Interviewer: The target is peptidoglycan-associated lipoprotein: MRTIKALAAMAMMLVIAACSSNQQEQAAGASTTVTPGSVADFRQNVGDRVFFDTDMSNIREDGRQTLTRQAEWLKKYTNYQITIAGHCDERGTREYNLALGERRANAAKQYLVAQGIPAQRIQTISYGKERPDPVGSDEAAWARNRRAVTELQ

The starting minibinder is: DAEELERRLERQATEFYVYIMKRLPRLMRQAGAFNRRSQRRYQRVKRRLMQQFGALYELIRRIIRLLFD

Predicted complex (target, then binder):
Amino acid sequence: MRTIKALAAMAMMLVIAACSSNQQEQAAGASTTVTPGSVADFRQNVGDRVFFDTDMSNIREDGRQTLTRQAEWLKKYTNYQITIAGHCDERGTREYNLALGERRANAAKQYLVAQGIPAQRIQTISYGKERPDPVGSDEAAWARNRRAVTELQ
Amino acid sequence: DAEELERRLERQATEFYVYIMKRLPRLMRQAGAFNRRSQRRYQRVKRRLMQQFGALYELIRRIIRLLFD
């Protein structure tokens, strides 16, 4: 009985360590263990999200750099359908943020199309303020929530 | 109270919008509808849905005010 509990605890620790290792590799910016063309490759080596200023839907320069990398990757790996999810921070009405999120997603889509990605590969959705990442009521949290996230399917 | 009911109804409406919008592209692909022409129709449908949900939010606010005034 005690040996089974010890094995389960060790297995759980190994799973946690594996998840932490993925985050550590992402921080290092080099990932030789990630399969090229995988979703993990995209998140780790390209970047899956771009950020916006308050009430804005224009693509900032750092966002253009990220979306350019996304476009080059997506041209190489053509088997993915793409959904761009627009998000907002908690301020404002749900109606307002639903519309703002859609504008953000469309701005990112238009950039990828201008970079050569066929429009029919890209769908947009807005989550408005309904999917915070992170949850919080300060500028640090709000800045992270003003985002468009490129999701591979 | 009226404010809480309003928030709850608006949240439910937003979640229903999200539900529809997640399924819409999948349904259009199954129908063979993804080309340039269908992309314009798809964007028109999305715009119309957003407008209809805007009207729905306004209707919710008005009904709540009438019931709880």
């Amino acid at each position: 009985m005690r040996t089974i509990k010890a094995l389960a605890a060790m297995a759980m620790m190994l799973v946690i360590a594996a998840c932490s290792s993925n985050q550590q590799e992402q921080a290092a910016g080099a990932s030789t263990t990630v399969t090229p063309g995988s979703v993990a490759d995209f998140r780790q080596n390209v970047g899956d999200r771009v950020f916006f200023d308050t009430d804005m839907s224009n693509i900032r320069e750092d966002g253009r750099q990220t979306l350019t990398r996304q476009a080059e990757w997506l041209k190489k790996y053509t088997n993915y359908q793409i959904t761009i999810a627009g998000h907002c921070d908690e301020r404002g009405t749900r109606e307002y943020n639903l519309a703002l999120g859609e504008r953000r997603a469309n701005a990112a889509k238009q950039y990828l199309v201008a970079q050569g990605i066929p429009a029919q590969r890209i769908q947009t959705i807005s989550y408005g303020k309904e999917r915070p990442d992170p949850v919080g009521s300060d500028e640090a949290a709000w800045a992270r929530n003003r985002r468009a996230v490129t999701e591979l399917q | 109270d009226a404010e809480e009911l309003e928030r709850r109804l608006e949240r439910q409406a937003t979640e229903f919008y999200v539900y529809i919008m997640k399924r819409l592209p999948r349904l259009m692909r199954q129908a063979g509808a993804f080309n340039r022409r269908s992309q314009r129709r798809y964007q028109r449908v999305k715009r119309r849905l957003m407008q209809q949900f805007g009207a729905l939010y306004e209707l919710i606010r008005r009904i709540i005010r009438l019931l709880f005034d």

Designer: Every structure and every effect on binding described here comes from computation, not experiment.

Interviewer: Binder V18 rests against target Y127. How does predicted binding shift, if at all, with V to F at position 18?

Designer: It shifts downward, so the starting design remains the parent, the best so far, on which each mutant is built. The mutant cannot be placed reliably on the target. Perhaps the ring is too bulky for a space that suits valine.

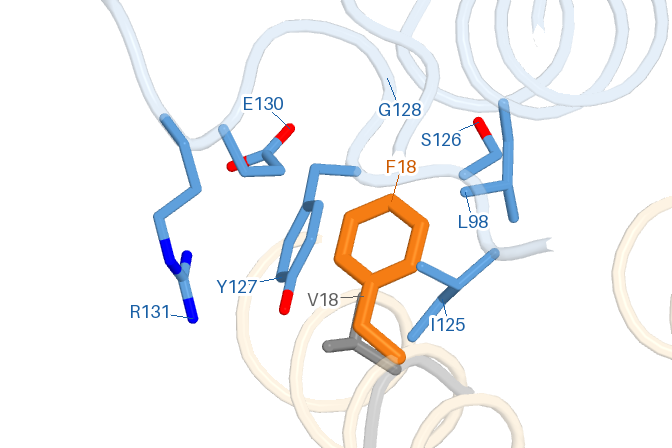
V to F at binder position 18, with the old side chain gray, the new one orange, and target residues, including Y127, blue. These views use one predicted model apiece and draw its polar contacts as dashes; the text follows the consensus of the predictions, so the two can differ.

Interviewer: Binder R7 only grazes target R94. Say we put in R to D at position 7. Gain, loss, or no real change?

Designer: A large predicted gain, and this becomes the parent. D7 forms a salt bridge with target R94. Replacing a positive charge with a negative one probably helps all the more because binder R11 also lies near that arginine.

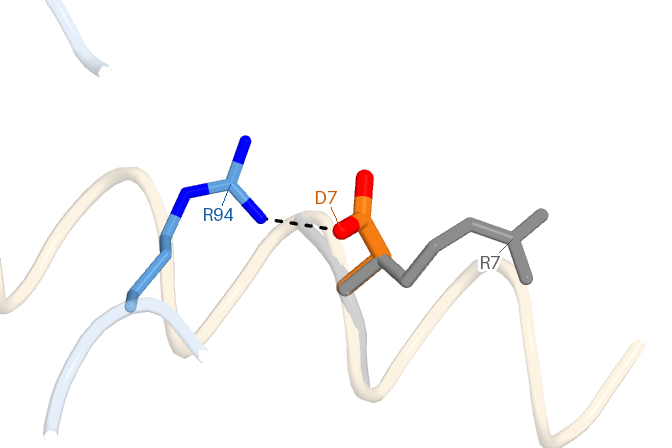
R to D at position 7, with target R94.

Interviewer: Binder F16 and I20, in the first helix, make no lasting target contact. Are F to Q at position 16 and I to V at position 20 together predicted to strengthen or weaken binding?

Designer: Neither, so the parent stays. The binder shifts its placement, but neither new side chain engages the target.

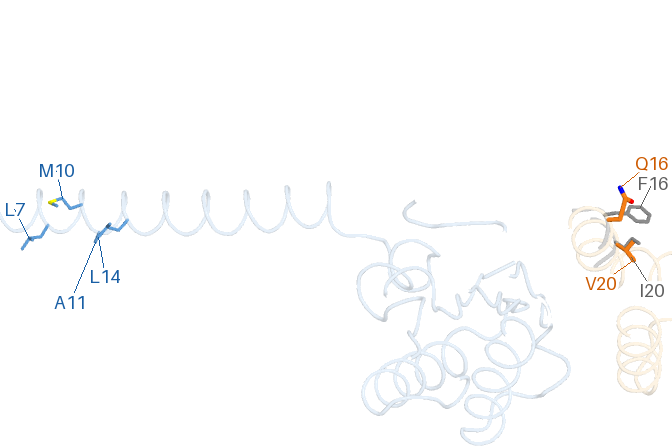
F to Q at position 16 and I to V at position 20, with target L7, M10, A11 and L14.

Interviewer: F34, in the binder's loop, has no regular partner on the target. How does binding respond to F to I at position 34?

Designer: Predicted binding hardly moves, and the mutation is dropped. The binder settles differently, with I34 also unengaged.

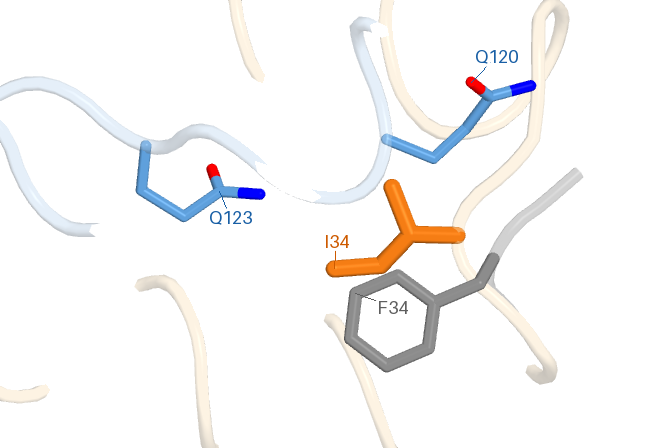
F to I at position 34, with target Q120 and Q123.

Interviewer: E58, in the binder's second helix, also lacks a partner. Suppose we make E to R at position 58. Gain, loss, or neither?

Designer: No real change is predicted, so E58 stays. R58 does form a salt bridge with target E95. Binder R61 already pairs with that glutamate in the parent, so another arginine may add little.

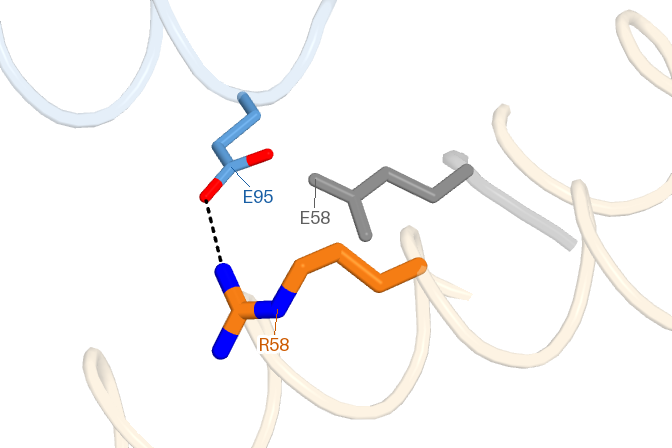
E to R at position 58, with target E95.

Interviewer: Given that bridge to target E95, is R to K at position 61 predicted to strengthen or weaken binding?

Designer: Neither, and the parent stands. K61 loses the bridge, and binder E58 comes close to the similarly charged target E95. That this is tolerated suggests the bridge contributes little.

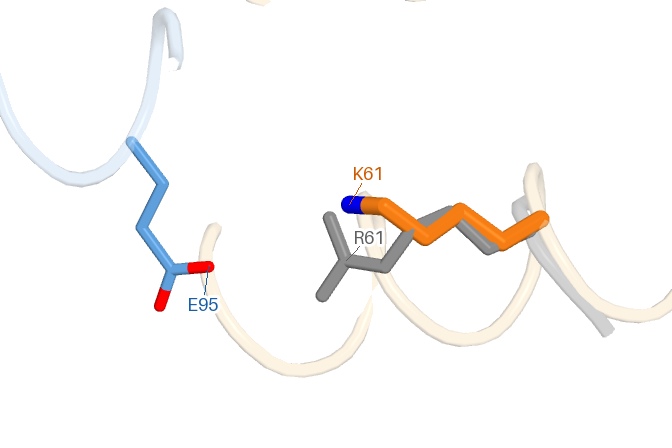
R to K at position 61, with target E95.

Interviewer: Binder K22 lies against target I125 and Y127, while F53 has no consistent contact. How does binding shift with K to V at position 22 plus F to L at position 53?

Designer: Sharply downward in the prediction, so neither is kept. No dependable bound arrangement emerges. Valine may be too short to replace lysine's packing, and it suits helices less, but the mutation at position 53 could also be responsible.

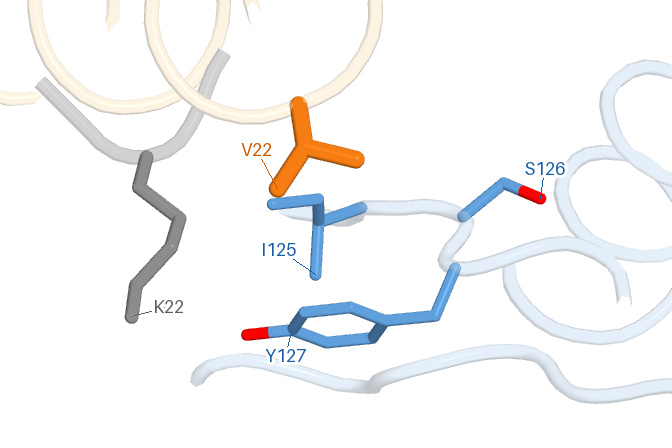
K to V at position 22, with target I125, S126 and Y127.

Interviewer: Binder L27 has no stable hold on the target. Say we introduce L to A at position 27. Gain, loss, or no real change?

Designer: No real computed change, so L27 stays. A27 is likewise unengaged. Elsewhere, binder R29 meets target Q81 and binder F34 meets target Q123, without evident benefit.

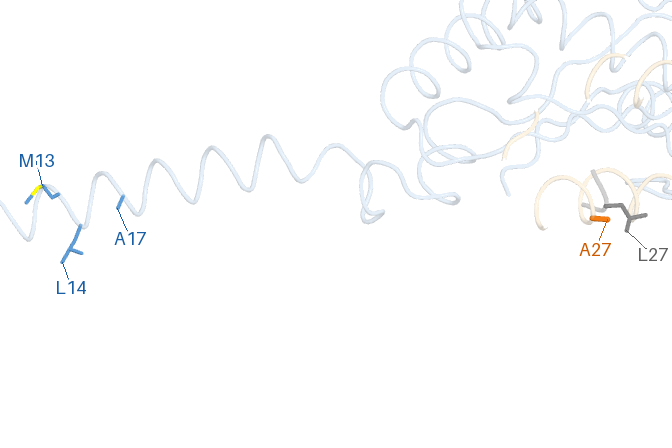
L to A at position 27, with target M13, L14 and A17.

Interviewer: Binder K46 forms a salt bridge with target E102 and hydrogen bonds with target T124, at both backbone and side chain. F16 has no partner. Are F to M at position 16 and K to A at position 46 expected to strengthen or weaken binding?

Designer: They are expected to weaken it greatly, and the parent stays. The binder's placement becomes uncertain. I suspect position 46, since alanine can make none of those side-chain bonds, though this pair alone cannot establish that.

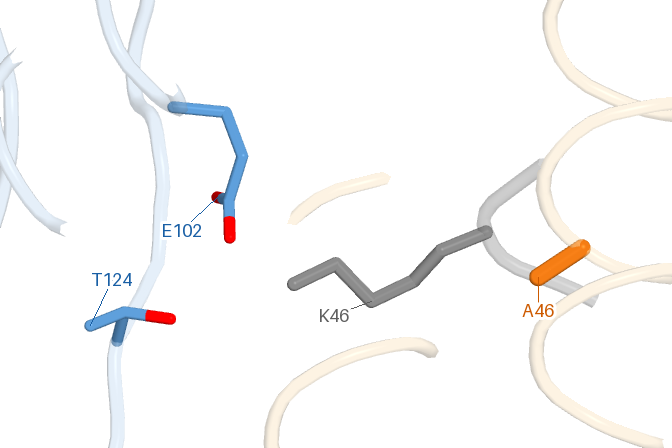
K to A at position 46, with target E102 and T124.

Interviewer: Neither Q30 nor F34 in the parent holds the target consistently. Does binding shift with Q to K at position 30 and F to Y at position 34?

Designer: Not appreciably in the prediction, and both are dropped. Neither replacement finds a partner, which probably explains it.

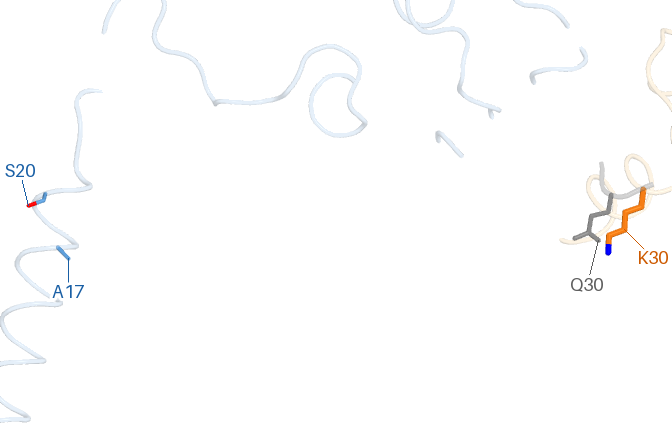
Q to K at position 30, with target A17 and S20.

Interviewer: Binder K22 touches target I125 and Y127, and binder Q39 touches target Q120. Take K to R at position 22 with Q to S at position 39. Gain, loss, or neither?

Designer: A predicted gain, and both enter the parent. R22 and S39 keep those partners, while the binder repositions and its F34 meets target Q120 and Q123. That added packing may help, but neither mutation can be credited alone.

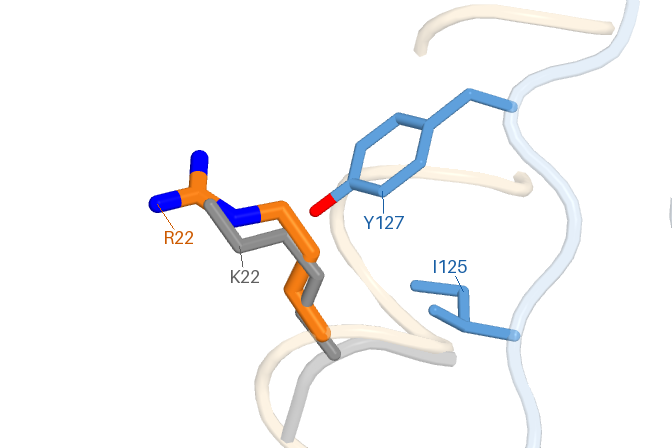
K to R at position 22, with target I125 and Y127.

Interviewer: Starting from those contacts, are R to M at position 22 and F to V at position 34 predicted to strengthen or weaken binding?

Designer: They are predicted to weaken it greatly, so neither is kept. There is no trustworthy placement to inspect. Both mutants that remove the positive charge at position 22 fare badly, suggesting it matters. Yet each carries another mutation, and F34 now has contacts to lose.

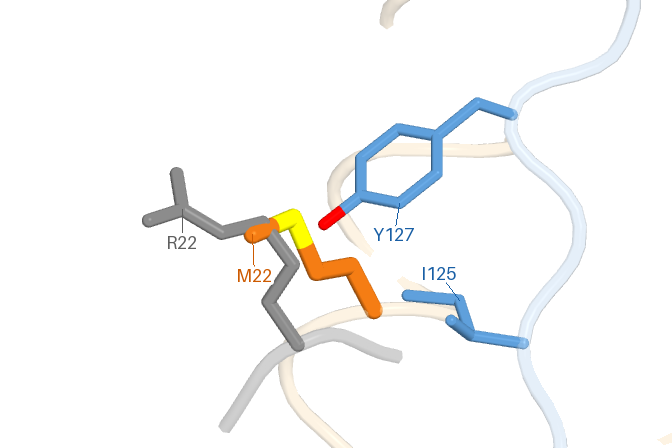
R to M at position 22, with target I125 and Y127.

Interviewer: Binder P25 sits against target Q123, and binder G54 just brushes target E95. How does binding shift with P to L at position 25 and G to A at position 54?

Designer: Predicted binding shifts upward, making this the parent. L25 reaches target I125 as well as Q123, while A54 still only brushes E95. Binder R29 now hydrogen bonds to target T83 and touches Q153, and binder Y42 bonds to the target's T124 backbone. Binder R22 loses target I125, and binder F34 loses target Q120. Leucine offers more nonpolar surface, and both replacements favor helices, so either mutation could contribute.

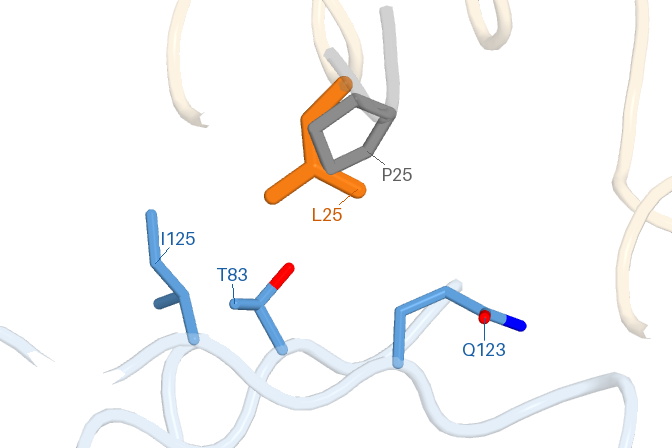
P to L at position 25, with target T83, Q123 and I125.

Interviewer: Binder R29 has those contacts with target T83 and Q153, while binder A55 has no partner. Say we add R to Y at position 29 and A to F at position 55. Gain, loss, or no real change?

Designer: No real predicted change, so the parent stays. Y29 keeps both partners, touches target Q81 and hydrogen bonds to the target's I82 backbone, while F55 stays unengaged. Binder F34 trades target Q123 for Q81, and binder M28 and R36 meet target Q123 and Q120, respectively. The contacts don't explain why nothing is gained.

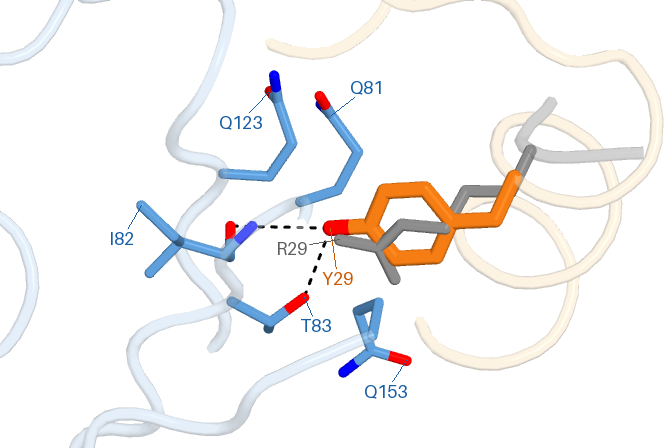
R to Y at position 29, with target Q81, I82, T83, Q123 and Q153.

Interviewer: Binder R26 lacks a lasting contact, and R36 skims target Q120. Are R to K at position 26 and R to M at position 36 predicted to strengthen or weaken binding?

Designer: Neither, and both are dropped. K26 stays unengaged and M36 settles against target Q120. Binder F34 gains target Q81, and binder R29 moves its hydrogen bond from target T83 to Q153. These arrangements seem roughly equivalent.

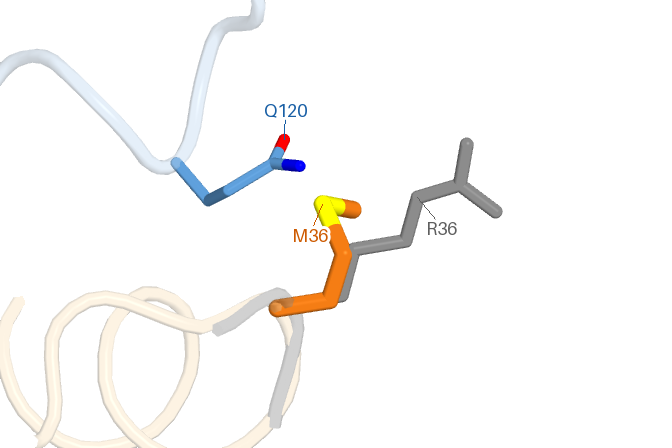
R to M at position 36, with target Q120.

Interviewer: Binder F16 still has no regular partner. How does binding shift with F to M at position 16 alone?

Designer: Predicted binding holds level, and F16 stays. M16 finds no partner either. This points to losing K46 as the cause of the earlier large drop, although the parent has since changed.

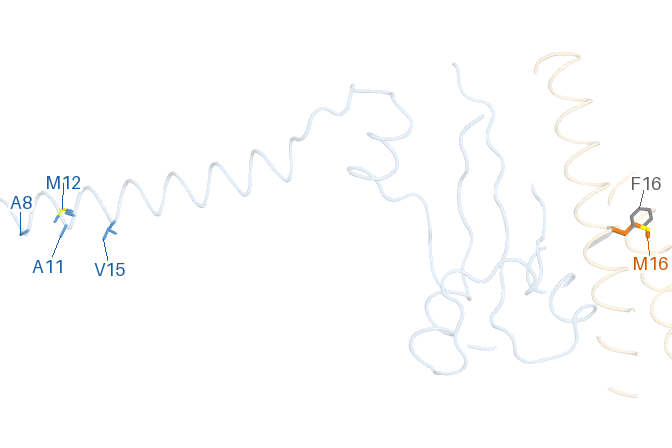
F to M at position 16, with target A8, A11, M12 and V15.

Interviewer: Binder Q43 lightly touches target K109, Q123 and T124. Suppose we pair Q to N at position 43 with F to L at the unengaged position 16. Gain, loss, or neither?

Designer: Neither, by the prediction, so the parent stands. N43 grazes only target K109, and L16 remains unengaged. Binder R29 gains a hydrogen bond to target Q123 while binder L25 loses target I125, changes that may offset each other.

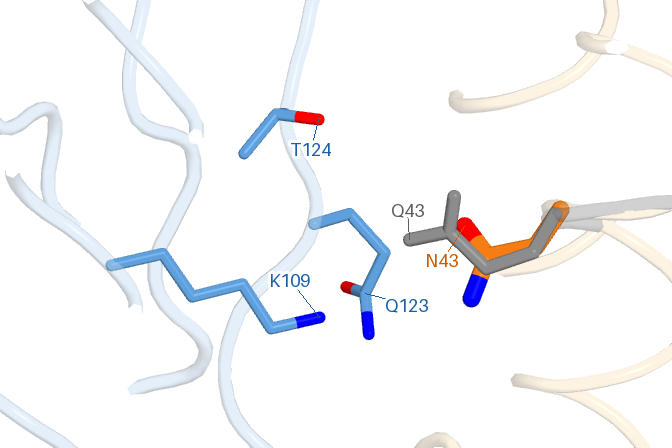
Q to N at position 43, with target K109, Q123 and T124.

Interviewer: Binder R36 skims target Q120, and binder R61 pairs with target E95. Are R to S at position 36 and R to K at position 61 expected to strengthen or weaken binding?

Designer: Expected binding stays about the same, and neither is kept. S36 still skims Q120, and this time K61 retains the salt bridge. Binder R29 switches its hydrogen bond from target T83 to Q153, and binder F34 moves from target Q123 to Q81. Lysine at position 61 seems tolerated with or without the bridge.

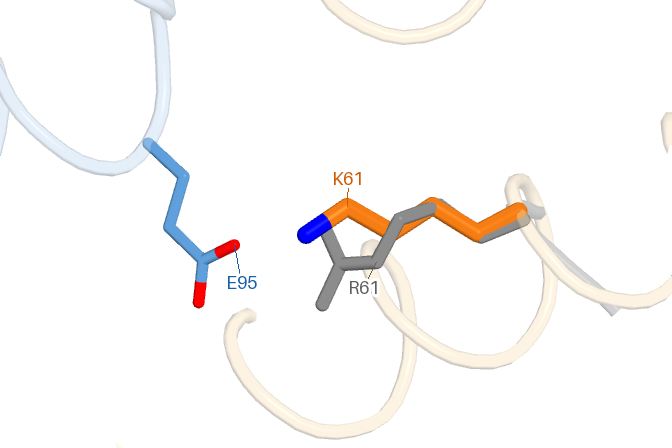
R to K at position 61, with target E95.

Interviewer: With binder F16 making no consistent contact, does binding shift with F to L at position 16 by itself?

Designer: It doesn't shift in the prediction, and the parent stays. Like glutamine and methionine here, leucine finds no partner, so this position probably contributes little to the interface.

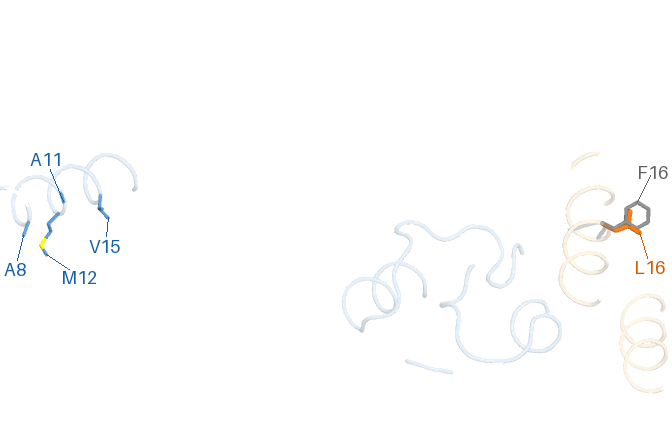
F to L at position 16, with target A8, A11, M12 and V15.

Interviewer: Which design comes out best overall?

Designer: The one carrying D7, R22, L25, S39 and A54. It is predicted to bind far better than the start, with a confidently modelled interface. Its sequence is: DAEELEDRLERQATEFYVYIMRRLLRLMRQAGAFNRRSSRRYQRVKRRLMQQFAALYELIRRIIRLLFD

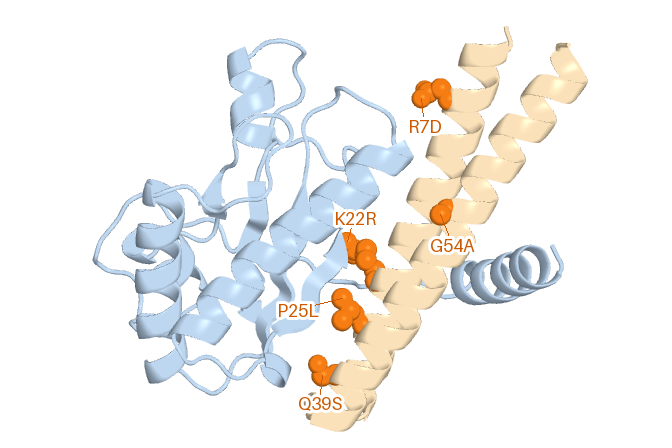
The final complex, with the target pale blue, the binder pale orange, and side chains that differ from the start as orange spheres.

Interviewer: What does this target want from a binder?

Designer: The predictions most clearly favor a negative charge at binder position 7, facing target R94. They also favor lysine at position 46, linking target E102 and T124, and a long, positive side chain at position 22 against target Y127, though both lessons rest on paired mutations.

Nonpolar packing accompanies those charges: binder T14 and Y17 on target L98, a compact V18 on target Y127, and M21 and L25 on target I125. Helix-friendly residues at positions 25 and 54 are favored as a pair, with binder R29 and Y42 hydrogen bonding to the target's strands.

The predictions argue against a bulky ring at position 18, and probably against trimming K46 or removing the charge at position 22. They show little reward for changing positions with no target contact, such as 16 and 27, or for adding another positive charge near target E95.